Researcher: The target is a DUF3052 domain-containing protein.

Target sequence: MKSLISRLKLKNRDHIVVLNKPDDFEDELNALGLKEVLISESLIQTSCVGFAILFITSRQQLIDQMLTLLPKLDDDCVLWIAYPQKTSKALIVELYHDNAWDDLMDFWLKPVRQIEINANWNAMRFKKIDYVPLKKAT

Starting nanobody: QVQLVETGGGLVQAGGSLRLSCATSGFLFGLRGMGWYRQAPGKERELVASILPWGKTDYADSVKGRFTISRDNAKNTISLEMNSLKPDDTAVYYCNIITPRGRPSDNWGQGTQVTVSS

Modeller: All structures and binding effects here are computed estimates, with no experimental test behind them.

Researcher: Would ordering Arg101Ile give me a better binder than I have now?

Modeller: No, an equivalent binder is predicted. Arg101 in CDR3 forms salt bridges with the target's Asp102 and Asp106, while isoleucine finds no lasting contact. Those charge pairs apparently add little net benefit, perhaps because water competes for them. The starting design remains the baseline.

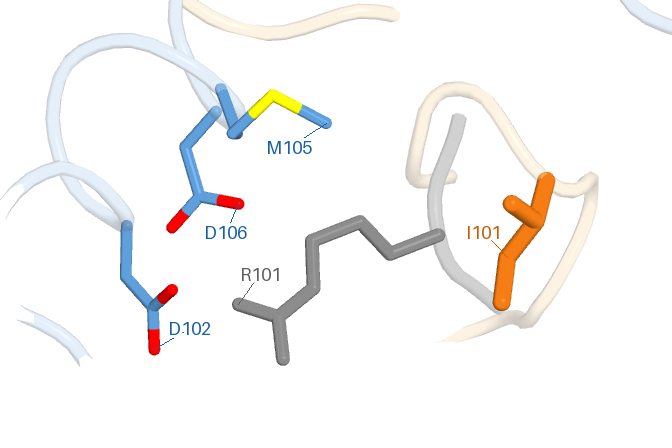
Arg101Ile, with the old side chain gray, the new one orange, and target residues Asp102, Met105 and Asp106 blue. These views use one predicted model apiece and draw its polar contacts as dashes; the text counts only contacts that most of the models share.

Researcher: Is Gly33Arg with Pro100Leu likely to make the binder stickier?

Modeller: No, it is predicted to be far less sticky, so both are dropped. In the baseline, CDR1's Gly33 grazes target Trp108, and CDR3's Pro100 rests against target Met105, Trp108 and Ile129. The candidate has no reliable bound arrangement. Arginine may crowd the tryptophan, or losing proline may loosen the loop, but their effects can't be separated.

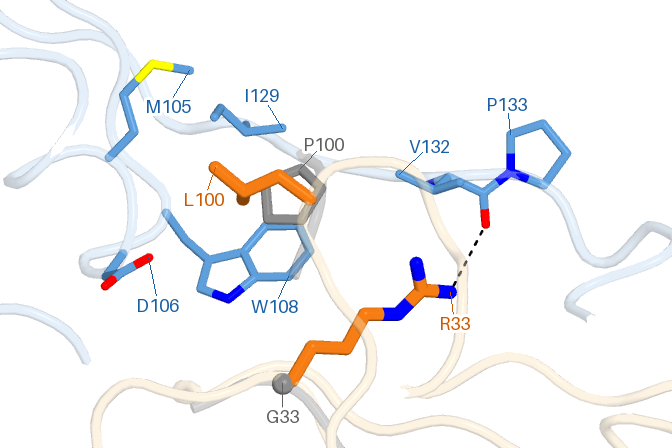
Gly33Arg and Pro100Leu, with target residues including Met105, Trp108 and Ile129.

Researcher: Tell me if Ile98Val compromises binding.

Modeller: No, predicted binding is intact. The smaller CDR3 residue still lies against target Trp108 and adds a backbone hydrogen bond to it, while binder Asp58 loses touch with target Val132. Isoleucine's extra carbon seems dispensable, but the baseline stays.

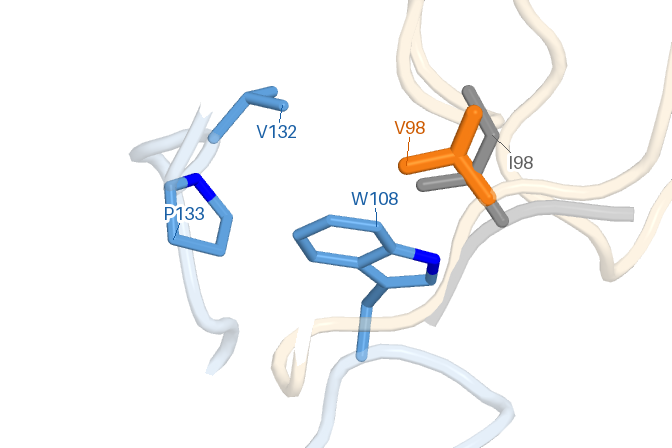
Ile98Val beside target Trp108, Val132 and Pro133.

Researcher: What's the binding outcome of Arg32Val with Pro100Gln?

Modeller: A predicted reduction, so neither is kept. The pair replaces CDR1's Arg32, which leans on target Phe107, and puts a flexible polar residue where Pro100 meets a hydrophobic patch. Either could cost packing, but the candidate's placement is too uncertain to tell.

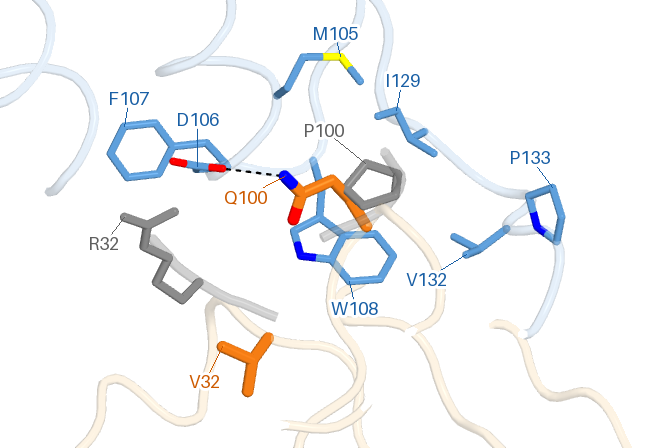
Arg32Val and Pro100Gln, with target residues including Met105, Phe107, Trp108 and Ile129.

Researcher: Quick sanity check on Leu52Ile: gain, loss, or wash?

Modeller: A wash in the predictions. This CDR2 residue keeps target Trp108 and now also reaches Asp130 and Val132. Binder Trp54 gains a hydrogen bond to the backbone of target Ile129 but leaves target Leu70. The changes may offset each other, and Leu52 stays.

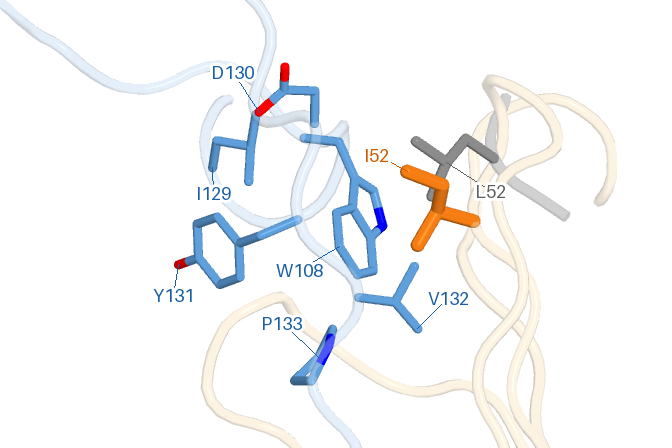
Leu52Ile, with target residues including Trp108, Asp130 and Val132.

Researcher: Would Gly33Leu give me a better binder?

Modeller: No, a worse one is expected, and glycine stays. Its light touch on target Trp108 gives way to a complex with no dependable geometry. Since this substitution comes alone, it suggests that position 33 needs glycine's small size or backbone freedom.

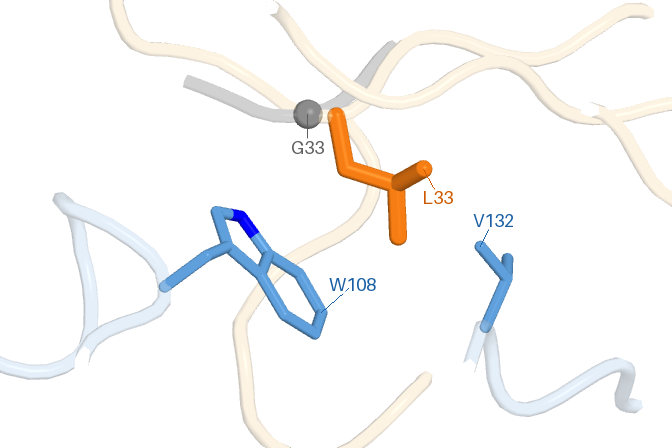
Gly33Leu near target Trp108 and Val132.

Researcher: Is Gly33Asp likely to make the binder stickier?

Modeller: No, far less sticky by prediction, so it is set aside. Again there is no trustworthy placement. Besides losing whatever glycine provides, aspartate would bring a charge near target Trp108, where shedding water could be costly.

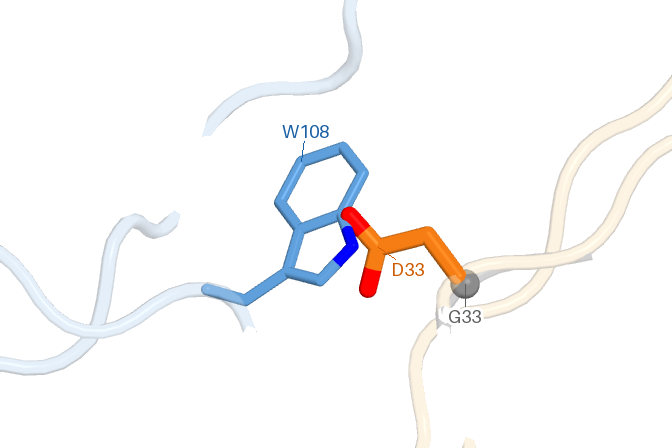
Gly33Asp laid onto the baseline's pose, beside target Trp108.

Researcher: Tell me if Gly30Leu with Arg32Trp compromises binding.

Modeller: Yes, modelled binding is severely compromised, and the baseline holds. Binder Gly30 has no stable target partner, while Arg32 contacts target Phe107. The candidate can't be placed with confidence. Two bulky hydrophobic residues might distort CDR1, though neither can be blamed individually.

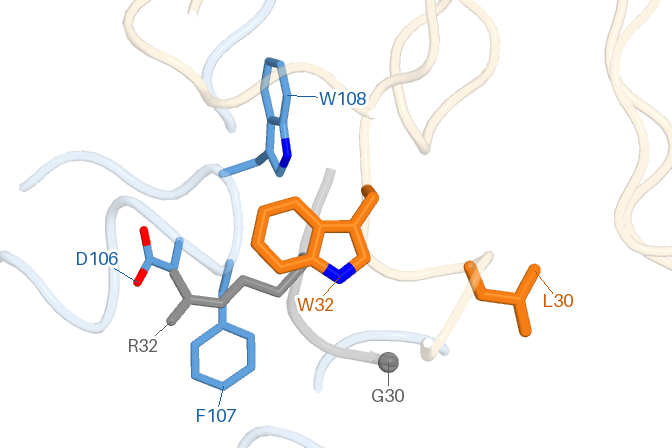
Gly30Leu and Arg32Trp, with target Asp106, Phe107 and Trp108.

Researcher: What's the binding outcome of Ser50Ile with Arg101Ser?

Modeller: A predicted improvement, and this candidate becomes the baseline. Ser50 in CDR2 only brushes target Val132, whereas isoleucine settles against both Val132 and Trp108. Binder Ser101 gives up the salt bridges and makes no lasting contact. Covering more hydrophobic surface is a plausible explanation, especially as Arg101Ile changes little, but neither substitution appears alone.

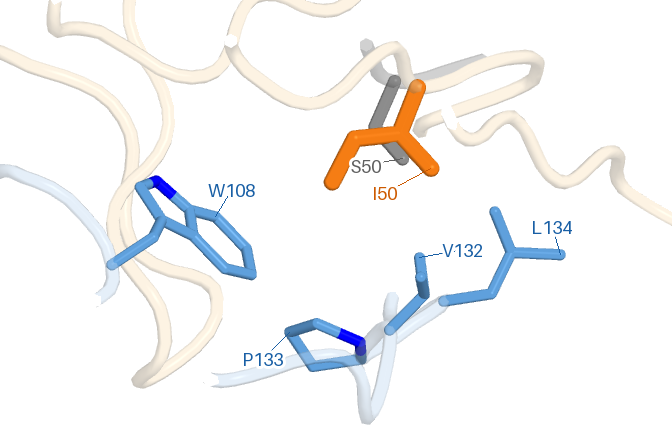
Ser50Ile with target Trp108, Val132, Pro133 and Leu134.

Researcher: Quick check on Leu28Tyr: gain, loss, or wash?

Modeller: A computed gain, carried into the baseline. Leu28 in CDR1 touches target Leu67. Tyrosine keeps that contact, extends along the target helix to Ile63 and hydrogen bonds to Gln60. Its ring and hydroxyl seem suited to a greasy surface with a polar edge. Elsewhere, binder Arg32 picks up contact with target Phe107, while binder Lys56 stops packing against target Asp130.

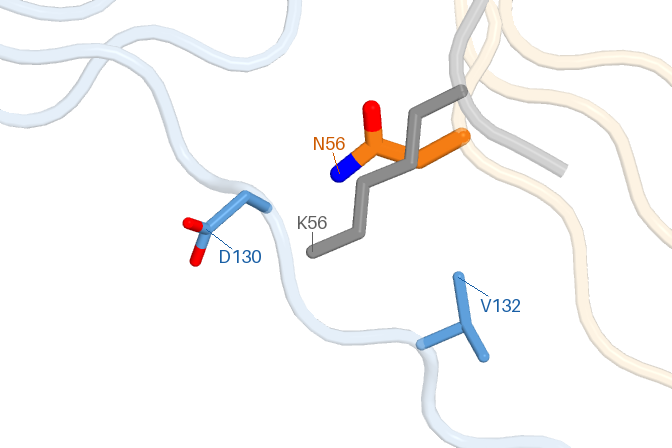
Lys56Asn with target Asp130 and Val132.



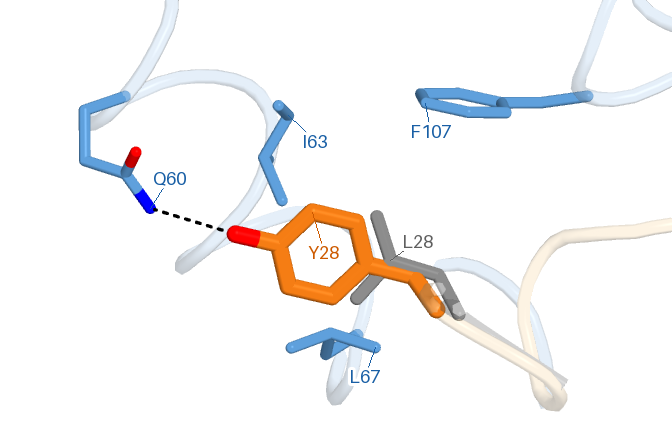
Leu28Tyr with target Gln60, Ile63, Leu67 and Phe107.

Researcher: One candidate belongs just before Leu28Tyr, on the baseline that still has Leu28. Would Lys56Asn with Pro104Ser give a better binder there?

Modeller: No, an equivalent one is predicted, so neither carries forward. Lys56 in CDR2 lies against target Asp130 and hydrogen bonds to its backbone, while the shorter asparagine hardly reaches it. Binder Leu52 gains contact with that aspartate, and binder Trp54 bonds to the backbone of target Ile129, possibly compensating. CDR3 position 104 has no steady partner either way.

Researcher: From the Tyr28 baseline, is Arg32Tyr with Thr99Tyr likely to make the binder stickier?

Modeller: Yes, it is predicted to be stickier, and both join the baseline. Binder Arg32 here touches target Asp106 and Phe107, and Tyr32 keeps only Phe107. In CDR3, Thr99 skims target Asp106, Trp108 and Pro133, while Tyr99 sits against Asp106. Binder Asp58 loses target Val132. The two rings may cover this stretch more snugly, but the credit belongs to the pair.

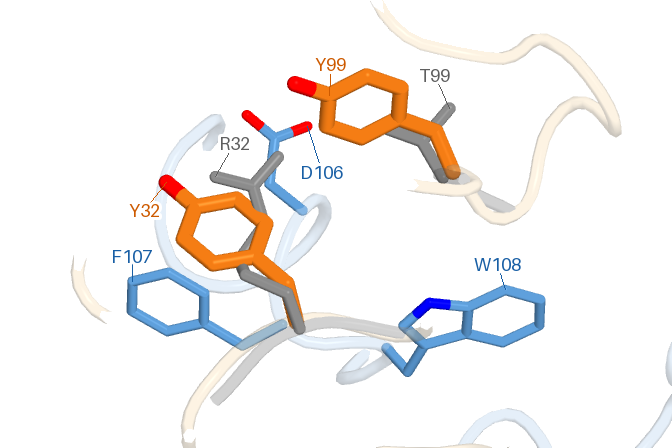
Arg32Tyr and Thr99Tyr with target Asp106, Phe107 and Trp108.

Researcher: Tell me if Trp54Phe compromises binding.

Modeller: No, binding is expected to stay intact. Phenylalanine preserves this CDR2 position's contacts with target Leu70, Trp108 and Lys128, and adds Leu109. A smaller aromatic ring seems sufficient here, though the baseline keeps tryptophan.

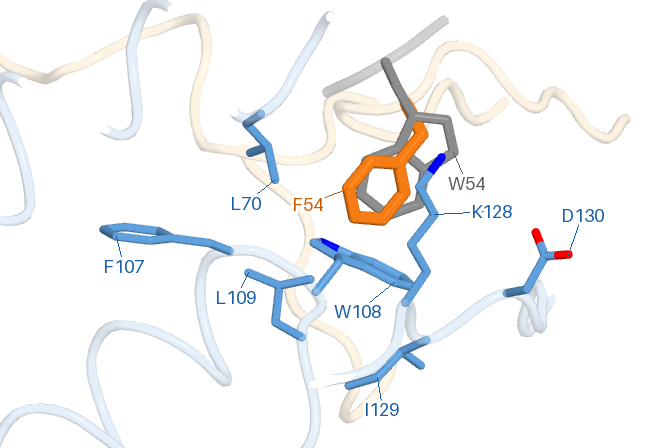
Trp54Phe, with target residues including Leu70, Trp108, Leu109 and Lys128.

Researcher: What's the binding outcome of Pro100Met?

Modeller: No meaningful shift is predicted, so proline stays. In this baseline it contacts target Trp108 and Ile129. Methionine also reaches target Met105 and Leu109, and binder Asp58 regains target Val132. The wider hydrophobic contact may be balanced by the loss of proline's rigidity.

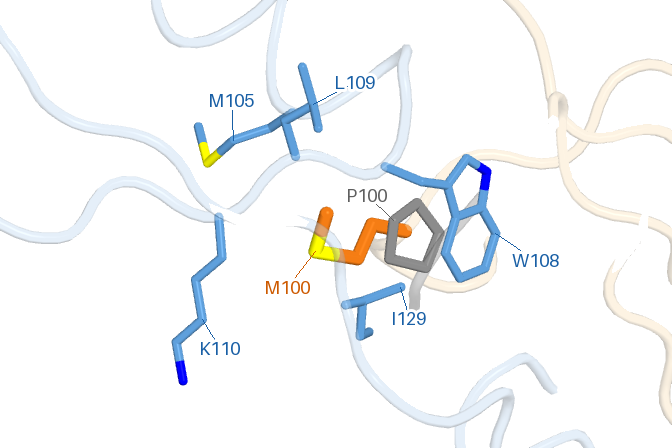
Pro100Met, with target residues including Met105, Trp108, Leu109 and Ile129.

Researcher: Trp54Phe and Pro100Met together: gain, loss, or wash?

Modeller: A predicted loss, although each is neutral alone. Phe54 keeps tryptophan's partners, and Met100 adds target Met105 to proline's. Binder Tyr32 gains target Asp106 and binder Asp58 gains target Val132, while binder Leu31 loses target Ile63. These contacts don't clearly explain the decline. Both substitutions border target Trp108, so their effects may be coupled. The baseline is unchanged.

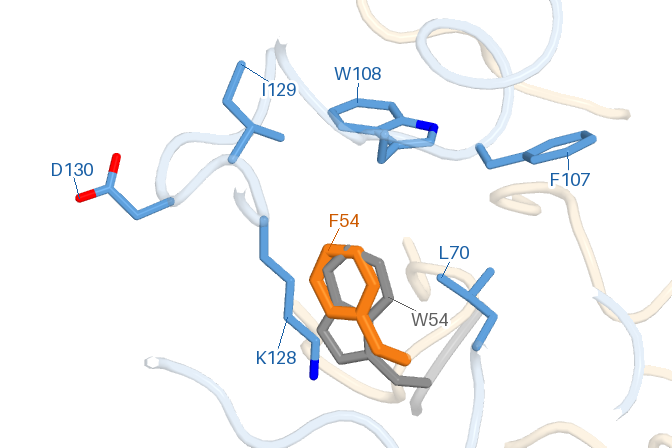
Trp54Phe, with target residues including Leu70, Trp108 and Lys128.

Researcher: Would ordering Trp54Phe with Asp106Glu give me a better binder?

Modeller: No, the modelled binder is equivalent, and neither is adopted. This Asp106 is the binder's own, in CDR3, and neither it nor glutamate steadily engages the target. Phe54 retains target Leu70, Trp108 and Lys128, consistent with little change.

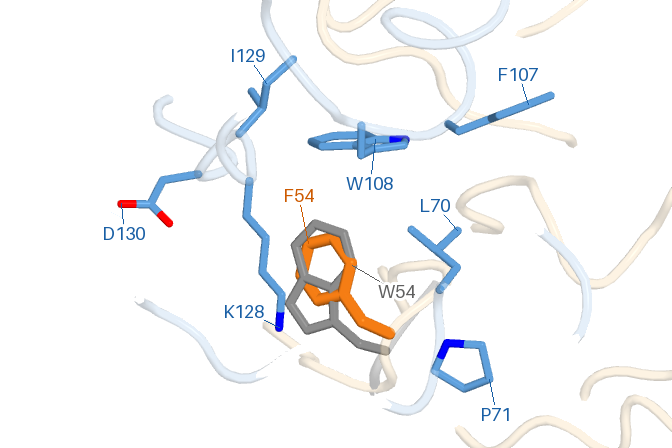
Trp54Phe, with target residues including Leu70, Pro71, Trp108 and Lys128.

Researcher: Is Trp54Phe with Ile98Val likely to make the binder stickier?

Modeller: No, predicted binding is unchanged, as is the baseline. Phe54 adds target Leu109 to its usual partners. Binder residue 98 keeps its backbone hydrogen bond to target Trp108, which need not depend on side-chain length. Binder Asp58 gains target Val132 and binder Leu31 loses target Ile63, so that loss alone seems tolerable.

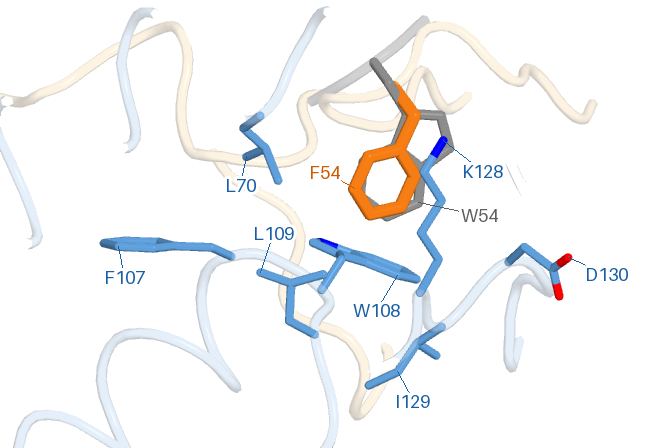
Trp54Phe, with target residues including Leu70, Trp108, Leu109 and Lys128.

Researcher: Tell me if Pro53Met with Pro100Tyr compromises binding.

Modeller: Yes, predicted binding is badly compromised, and both are dropped. Pro53 in CDR2 nestles against target Leu70 and Trp108, and methionine trades both for Phe107. Tyr100 keeps target Trp108 and Ile129 and adds Met105 and Tyr131, hydrogen bonding to the latter. Binder Leu31 loses target Ile63. Removing two prolines may disturb the loops more than the new contacts repay, but neither substitution is isolated.

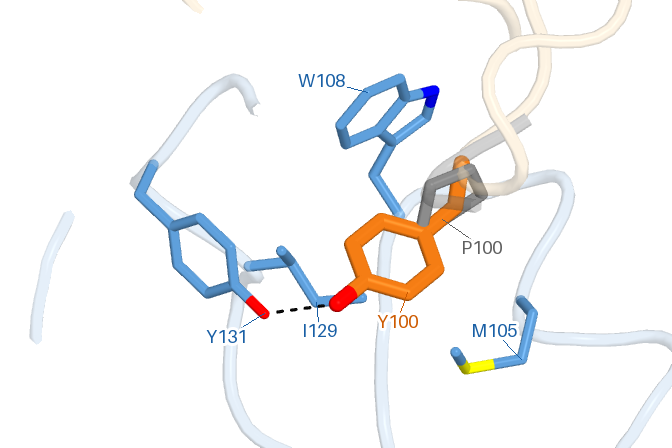
Pro100Tyr with target Met105, Trp108, Ile129 and Tyr131.

Researcher: Which design comes out best overall?

Modeller: The one carrying Leu28Tyr, Arg32Tyr, Ser50Ile, Thr99Tyr and Arg101Ser. It is predicted to bind far better than the starting nanobody, with moderate confidence in its interface.

Final sequence: QVQLVETGGGLVQAGGSLRLSCATSGFYFGLYGMGWYRQAPGKERELVAIILPWGKTDYADSVKGRFTISRDNAKNTISLEMNSLKPDDTAVYYCNIIYPSGRPSDNWGQGTQVTVSS

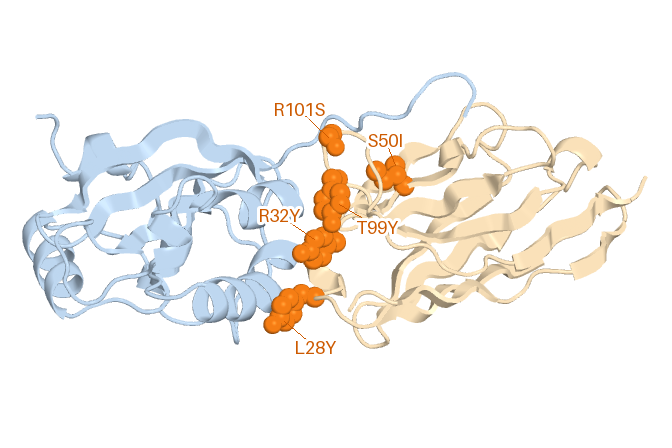
The final complex, with the target pale blue, the binder pale orange and side chains that differ from the start as orange spheres.

Researcher: What does this target want from a binder?

Modeller: The predictions favor hydrophobic cover around target Trp108, supplied by binder Ile50, Leu52, Pro53, Trp54 and Pro100, with a backbone hydrogen bond from Ile98. In CDR1, Tyr28 and Leu31 cover the target helix around Ile63 and Leu67, and the tyrosine also bonds to Gln60. Tyrosines at binder positions 32 and 99 are favored as a pair against target Phe107 and Asp106, while binder Leu47 and Asp58 meet target Leu134. The salt bridges from binder position 101 appear dispensable.

They also favor keeping binder Gly33 and avoiding bulky replacements at 30 and 32 together. Proline is the safer choice at 100, since methionine alone is tolerated but every pair that replaces it fares worse. Conservative swaps at 52, 54 and 98 bring no predicted gain, and substitutions that are harmless separately, such as Trp54Phe and Pro100Met, can weaken modelled binding when combined.